# Changing a nanobody's interface with an ATP synthase domain protein

The target was an ATP synthase F1 complex delta/epsilon subunit N-terminal domain-containing protein from unclassified Candidatus Saccharibacteria.

Target sequence: MRPTKTIGVKIYSPSKVYFDGQALTFSAVNDTGPFDILPRHKNFMSLLRPCNIRIRKPDNLEFVLPISRGVLHVKQDKVTVFLDI

Starting nanobody, numbered sequentially along the chain: QVQLVESGGGSVQAGGSLRLSCVASGDISGINIVGWFRQAPGKEREGVAALAIDVDKTYYADSVKGRFTVSLDNAKNTVYLQMNSLKPEDTALYYCAATEYSGPNLLGEEEYDYWGQGTQVTVSA

In silico complex, binder last:
Amino acid sequence: MRPTKTIGVKIYSPSKVYFDGQALTFSAVNDTGPFDILPRHKNFMSLLRPCNIRIRKPDNLEFVLPISRGVLHVKQDKVTVFLDI
Amino acid sequence: QVQLVESGGGSVQAGGSLRLSCVASGDISGINIVGWFRQAPGKEREGVAALAIDVDKTYYADSVKGRFTVSLDNAKNTVYLQMNSLKPEDTALYYCAATEYSGPNLLGEEEYDYWGQGTQVTVSA
């Protein structure tokens, strides 16, 4: 049986939740350049550089959030981004 | 327990085209990422293209973008690399590779658990 083809994504700061939902892909930029988080991704932590976070949702519509800095954590198909003010 | 067999290599003149095939067999139900790599004589092996099957997304090295296309025939468990506008610098031994869990660099060979034996592509001027 094929598992789900989505990841859970939550993007927040101390004062606001910017996104909380399912995604097909999550894209951002770190010191090595652009990268994607896909379903069935290895455990991963990264500091994010200024970029447009791009989330492709299950309906194939895109959510875009410009950020300056953040911390990304990936585990068990869950992506959490904590934004620095 | 996953076997990958490449075919379709050969010799072609610059500007020509070739299509490589990679047939997967064994316990392949968990395979999520398939990649194509190449190694020219005296050089390190480099990532050329990758296909993320779960989300149907493709990745290409800058050197081949616009010329190479990776695709999947799921009914045949076969991944293709269509190579157009071939150049002498594309001459290399081409490998198919596969893995279940992705990491941050899908064109990095360290991301892949299973490897084929390679098929030779030679492009003459």

All structures and binding effects here were computed rather than measured, so they may be mistaken.

## Design 1: G30Y

What G30Y did to predicted binding, relative to the starting nanobody, was essentially nothing. Gly30, in the binder's CDR1 loop, hydrogen-bonded to target Arg40 through its backbone, and tyrosine kept that bond without finding a partner for its ring. Elsewhere, binder Val55 lost its backbone hydrogen bond to target Arg56. The starting nanobody remained the parent sequence, the one on which the next change was made.

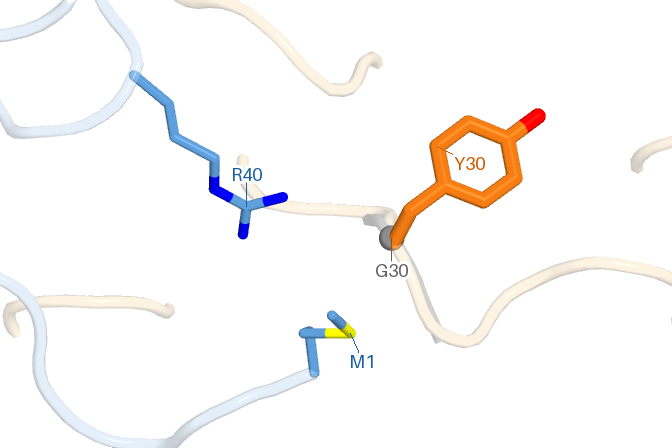
G30Y is shown with the old side chain in gray, the new one in orange, and target Met1 and Arg40 in blue. In every panel, a dashed line is a polar contact in that particular model; some don't hold up in repeat predictions, and the text doesn't count them.

## Design 2: P104Q

P104Q, in CDR3, appeared to have almost no effect on modelled binding. Pro104 had rested against target Phe44. Glutamine preserved that contact and also touched and hydrogen-bonded to target His41, while binder Tyr59 lost its packing against target Asp36. A polar group must shed water to form such a bond, which may explain the lack of net gain. The change was not kept.

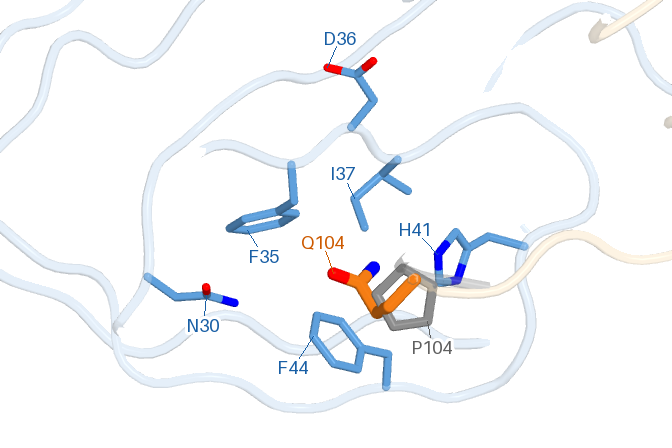
P104Q is shown among target residues including Phe35, His41 and Phe44.

## Design 3: S102R

Against the parent sequence, S102R likely lost on predicted binding, and by a wide margin. The backbone of Ser102, in CDR3, had hydrogen-bonded to the backbones of target Arg40 and Lys42. With arginine, the nanobody could not be placed reliably on the target. Main chains this close probably left little room for a long side chain, especially a positive one beside basic residues. Serine stayed.

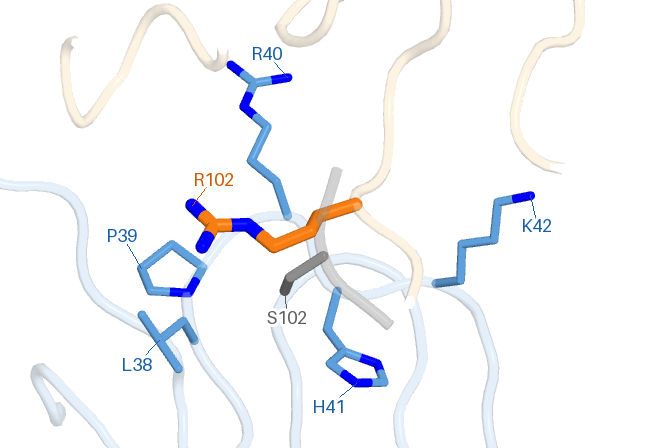
S102R is shown beside the target stretch from Leu38 to Lys42.

## Design 4: I33Y

The predicted effect of I33Y was to reduce binding relative to the parent sequence. Ile33, in CDR1, had only grazed target Leu38, whereas tyrosine hydrogen-bonded to the backbone of target Pro39 and leaned on Arg40. Binder Asp54 gained packing against target Lys5 and Pro39, and binder Tyr59 against Leu38, but binder Gly103 lost its backbone hydrogen bond to target His41. The contacts did not clearly explain the decline, though the larger ring may have displaced neighbouring loops. The change was dropped.

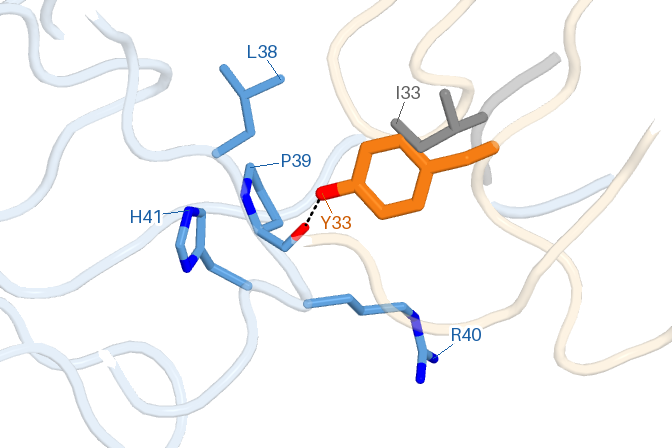
I33Y is shown with target Leu38, Pro39, Arg40 and His41.

## Design 5: P104I

P104I appeared to improve computed binding to the target. Where proline had met only target Phe44, isoleucine lay against Phe35 as well. Binder Tyr59 lost its packing on target Asp36, just as it had with glutamine here. Since glutamine had merely tied, the gain probably came from matching a branched hydrophobic side chain to the aromatic rings, rather than simply from removing proline. This design became the parent sequence.

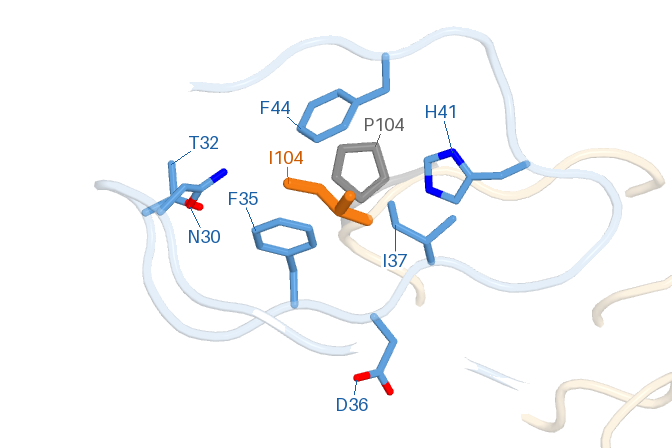
P104I is shown among target residues including Phe35, Ile37 and Phe44.

## Design 6: G30S and Y101I

Against the new parent sequence, G30S with Y101I likely won on predicted binding. Ser30 retained the CDR1 backbone bond to target Arg40. In CDR3, Tyr101 had lain against target Arg40 and Lys42, and the smaller isoleucine touched only Lys42. Binder Ser102 gained a hydrogen bond to the Arg40 backbone, and binder Tyr59 recovered its packing on target Asp36. The loops may have settled more closely, but neither change could be credited alone. Both were carried forward.

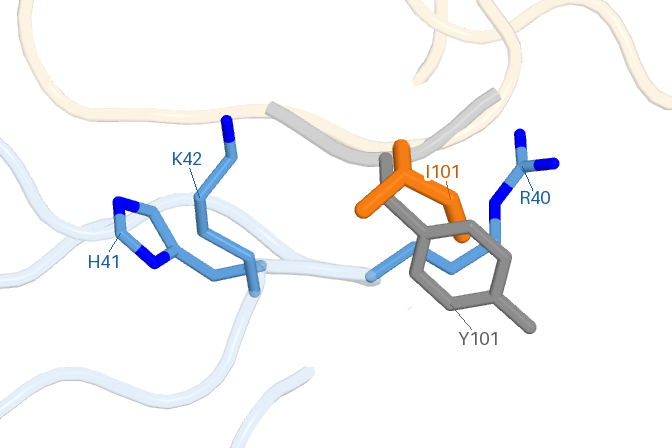
Y101I is shown with target Arg40, His41 and Lys42.

## Design 7: N32D and E111W

What N32D and E111W together did to predicted binding was to reduce it sharply. Asn32, in CDR1, had hydrogen-bonded to the backbone of target Pro39 and rested on Arg40, while Glu111, in CDR3, had formed a salt bridge with target Lys42. No dependable model of the new complex emerged. Aspartate lacks asparagine's hydrogen-bond donor and tryptophan lacks glutamate's charge, so either change could have been responsible. Neither was kept.

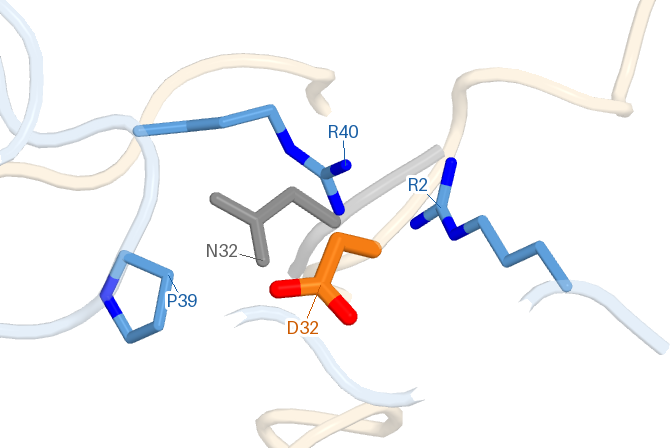
N32D is shown with target Arg2, Pro39 and Arg40.

## Design 8: S29R and E111R

S29R with E111R appeared to impair modelled binding. In CDR1, Arg29 made the same backbone hydrogen bond to target Arg2 as serine had. In CDR3, Arg111 replaced the salt bridge to target Lys42 with a close approach of positive charges. That repulsion was the likelier cause, although this design did not separate the changes. New contacts from binder Ser102 and Ile104 to target His41 did not compensate, and the parent sequence stood.

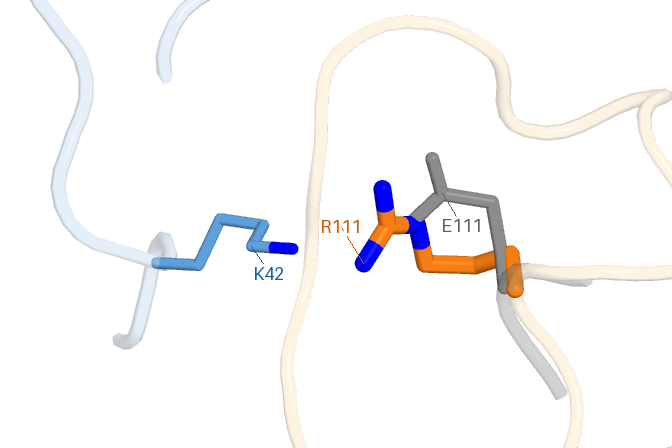
E111R is shown next to target Lys42.

## Design 9: V55T and I101V

Compared with the parent sequence, V55T with I101V likely lost on computed binding. Val55, in CDR2, had nestled against target Leu24, Thr25 and Pro39. Threonine kept those contacts but lost the backbone hydrogen bond to target Arg56. Val101 still touched target Lys42, and binder Ile31 gained a backbone bond to target Arg40. A hydroxyl in a largely nonpolar patch may have been costly, as may the shorter side chain at 101. Both changes were discarded.

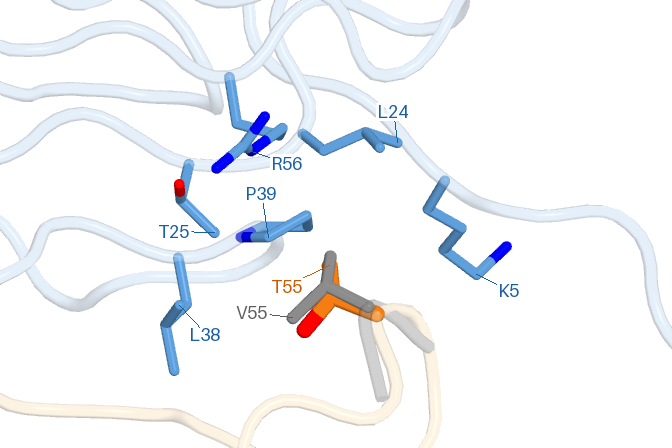
V55T is shown among target residues including Leu24, Thr25, Pro39 and Arg56.

## Design 10: S29D and L106I

The predicted effect of S29D with L106I was to improve binding. Asp29 gave up serine's backbone bond to target Arg2 and only brushed Pro3. In CDR3, residue 106 had marginal contact with target Leu38 both before and after. Binder Ile31 gained a backbone bond to target Arg40, but it had also done so in the previous design, so the contacts left the gain unexplained. Extra negative charge may have suited this basic surface from a distance. Both changes entered the parent sequence.

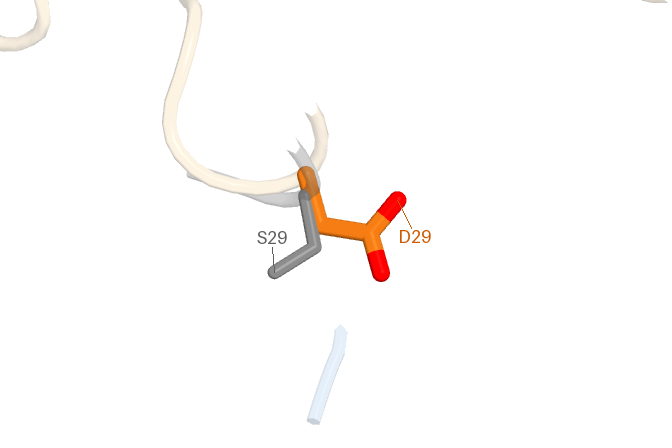
S29D is shown with no target residue near enough to be drawn.

## Design 11: E111R

E111R, now on its own, appeared to impair predicted binding severely. Once more the salt bridge to target Lys42 gave way to neighbouring like charges. Binder Ser102 added hydrogen bonds to the backbones of target Leu38 and His41, and binder Ile104 added packing on His41, to no avail. Isolating the change strengthened the inference that charge pairing at 111 mattered more than these additions. Glutamate was retained.

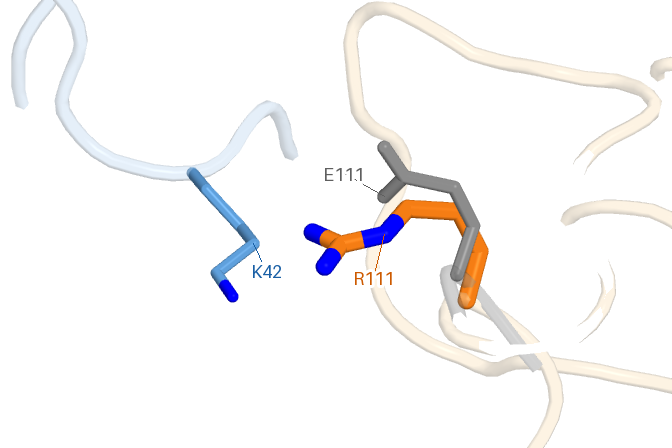
E111R is shown with target Lys42.

## Design 12: K57S and S102G

Against the parent sequence, K57S with S102G likely lost heavily on modelled binding. Lys57, in CDR2, had formed a salt bridge with target Asp36. Ser102, besides its backbone pairing, had touched target His41 and hydrogen-bonded through its hydroxyl to the backbones of Pro39 and Arg40. The variant's position on the target was too uncertain to read contacts from. Glycine removed that hydroxyl and may have loosened CDR3, but the lysine's charge was lost at the same time. Neither change was kept.

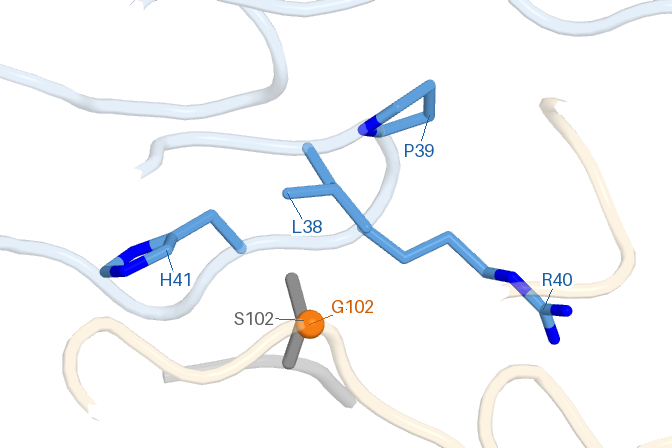
S102G is shown with target Leu38, Pro39, Arg40 and His41.

## Design 13: K57N

What K57N did to computed binding was next to nothing. The salt bridge to target Asp36 disappeared, and asparagine hydrogen-bonded to target Arg56 instead. The bridge therefore seemed replaceable, at least by another polar contact. This cast suspicion on S102G in the previous design, although serine at 57 need not have behaved like asparagine. The parent sequence kept its lysine.

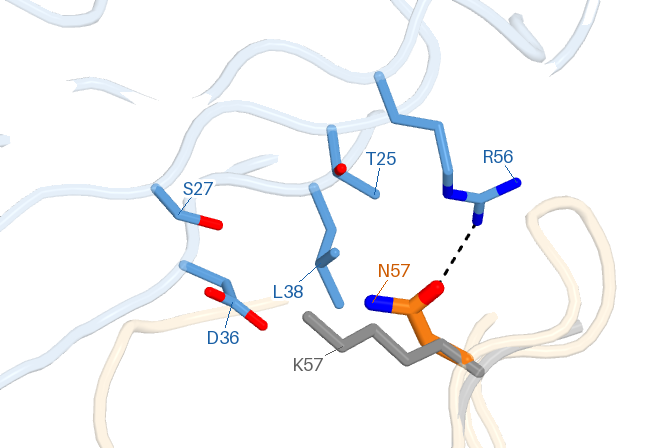
K57N is shown among target residues including Asp36 and Arg56.

## Design 14: Y59L

Y59L appeared to weaken predicted binding greatly. Tyr59, in CDR2, had both rested against target Asp36 and hydrogen-bonded to it, whereas leucine made no lasting contact with the target. Shorter and without a hydroxyl, it presumably could neither reach nor satisfy the carboxylate. A backbone bond gained between binder Gly103 and target His41 did not make up the difference, and tyrosine stayed.

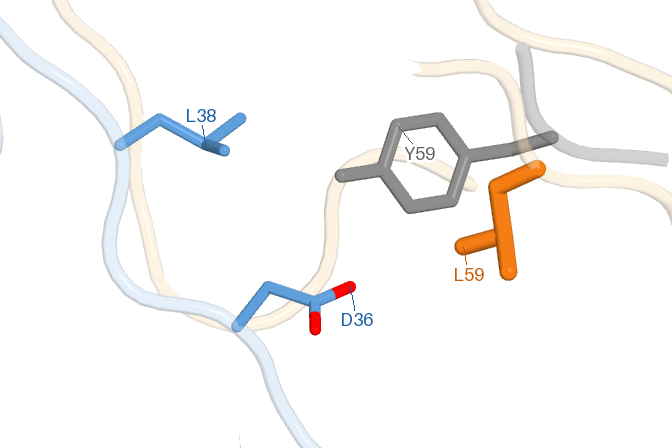
Y59L is shown with target Asp36 and Leu38.

## Design 15: D54R

Set against the parent sequence, D54R likely lost on predicted binding. Asp54, in CDR2, had formed salt bridges with target Arg2 and Arg40 and touched Lys5. Arginine lay against Arg2 and Lys5, but brought its positive charge close to Arg2 and Arg40, probably turning attraction into repulsion. Target Arg40 also lost its hydrogen bond with the backbone of binder Ile31 and its packing with binder Asn32. The change was dropped.

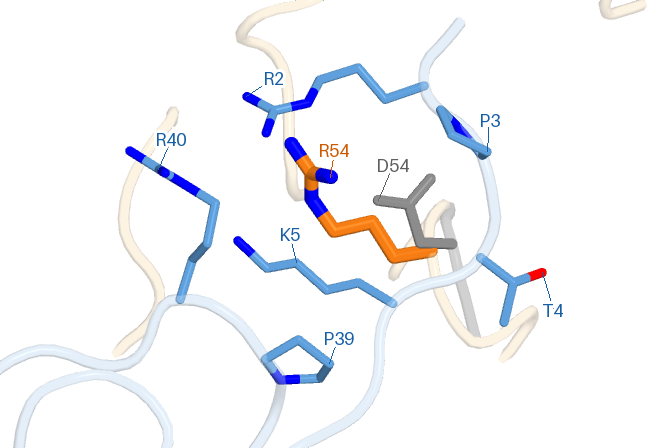
D54R is shown among target residues including Arg2, Lys5 and Arg40.

## Design 16: S30W and D54P

The modelled effect of S30W with D54P was to reduce binding. Trp30 kept the backbone bond to target Arg40 and spread across target Met1, Arg2 and Pro3. Pro54 still touched target Lys5 but had no salt bridges, and binder Ile31 again lost its bond to Arg40. Taken with D54R, this suggested that losing the acid outweighed the added packing, though tryptophan's own effect was unknown. Neither change was kept.

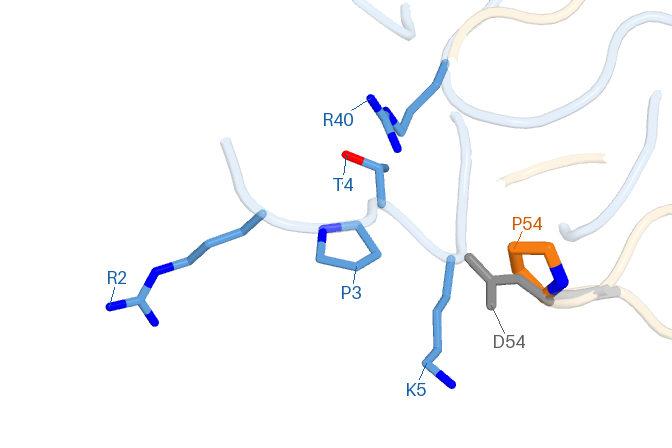
D54P is shown among target residues including Arg2, Lys5 and Arg40.

## The resulting nanobody and what the target favored

The best design carried S29D, G30S, Y101I, P104I and L106I. It was predicted to bind far better than the starting nanobody, and its interface was modelled with confidence.

Final sequence: QVQLVESGGGSVQAGGSLRLSCVASGDIDSINIVGWFRQAPGKEREGVAALAIDVDKTYYADSVKGRFTVSLDNAKNTVYLQMNSLKPEDTALYYCAATEISGINILGEEEYDYWGQGTQVTVSA

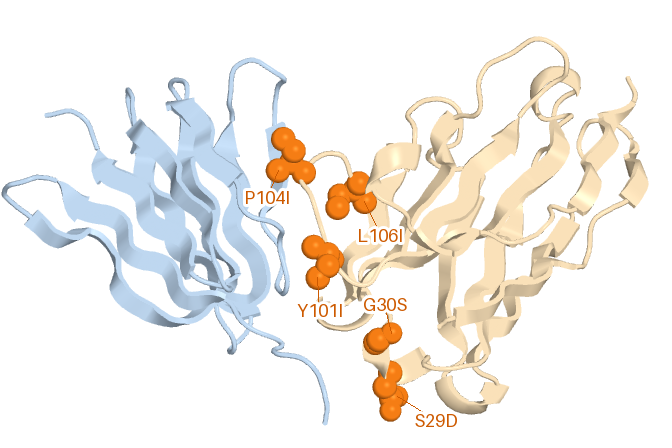
The whole final complex is shown with the target in pale blue, the binder in pale orange and the side chains that differ from the start as orange spheres.

The predictions favored a binder that gripped the target loop from Pro39 to Lys42 with hydrogen bonds, using the CDR1 and CDR3 backbones, Asn32 and a small, hydroxyl-bearing Ser102. They favored acids opposite the target's basic residues, with Asp54 facing Arg2 and Arg40 and Glu111 facing Lys42, and a tyrosine at 59 to reach target Asp36. Branched hydrophobic side chains suited binder position 104, against target Phe35 and Phe44, and possibly 55 and 101, which were changed only in pairs. Binder positions 30 and 57 were more tolerant.

The predictions argued against arginine at 54, 102 or 111, a bulky ring at 33, and leucine in place of Tyr59. Extra contacts alone were a poor guide, as every design that improved predicted binding preserved the acidic salt bridges and the close fit of Ser102 against the target loop.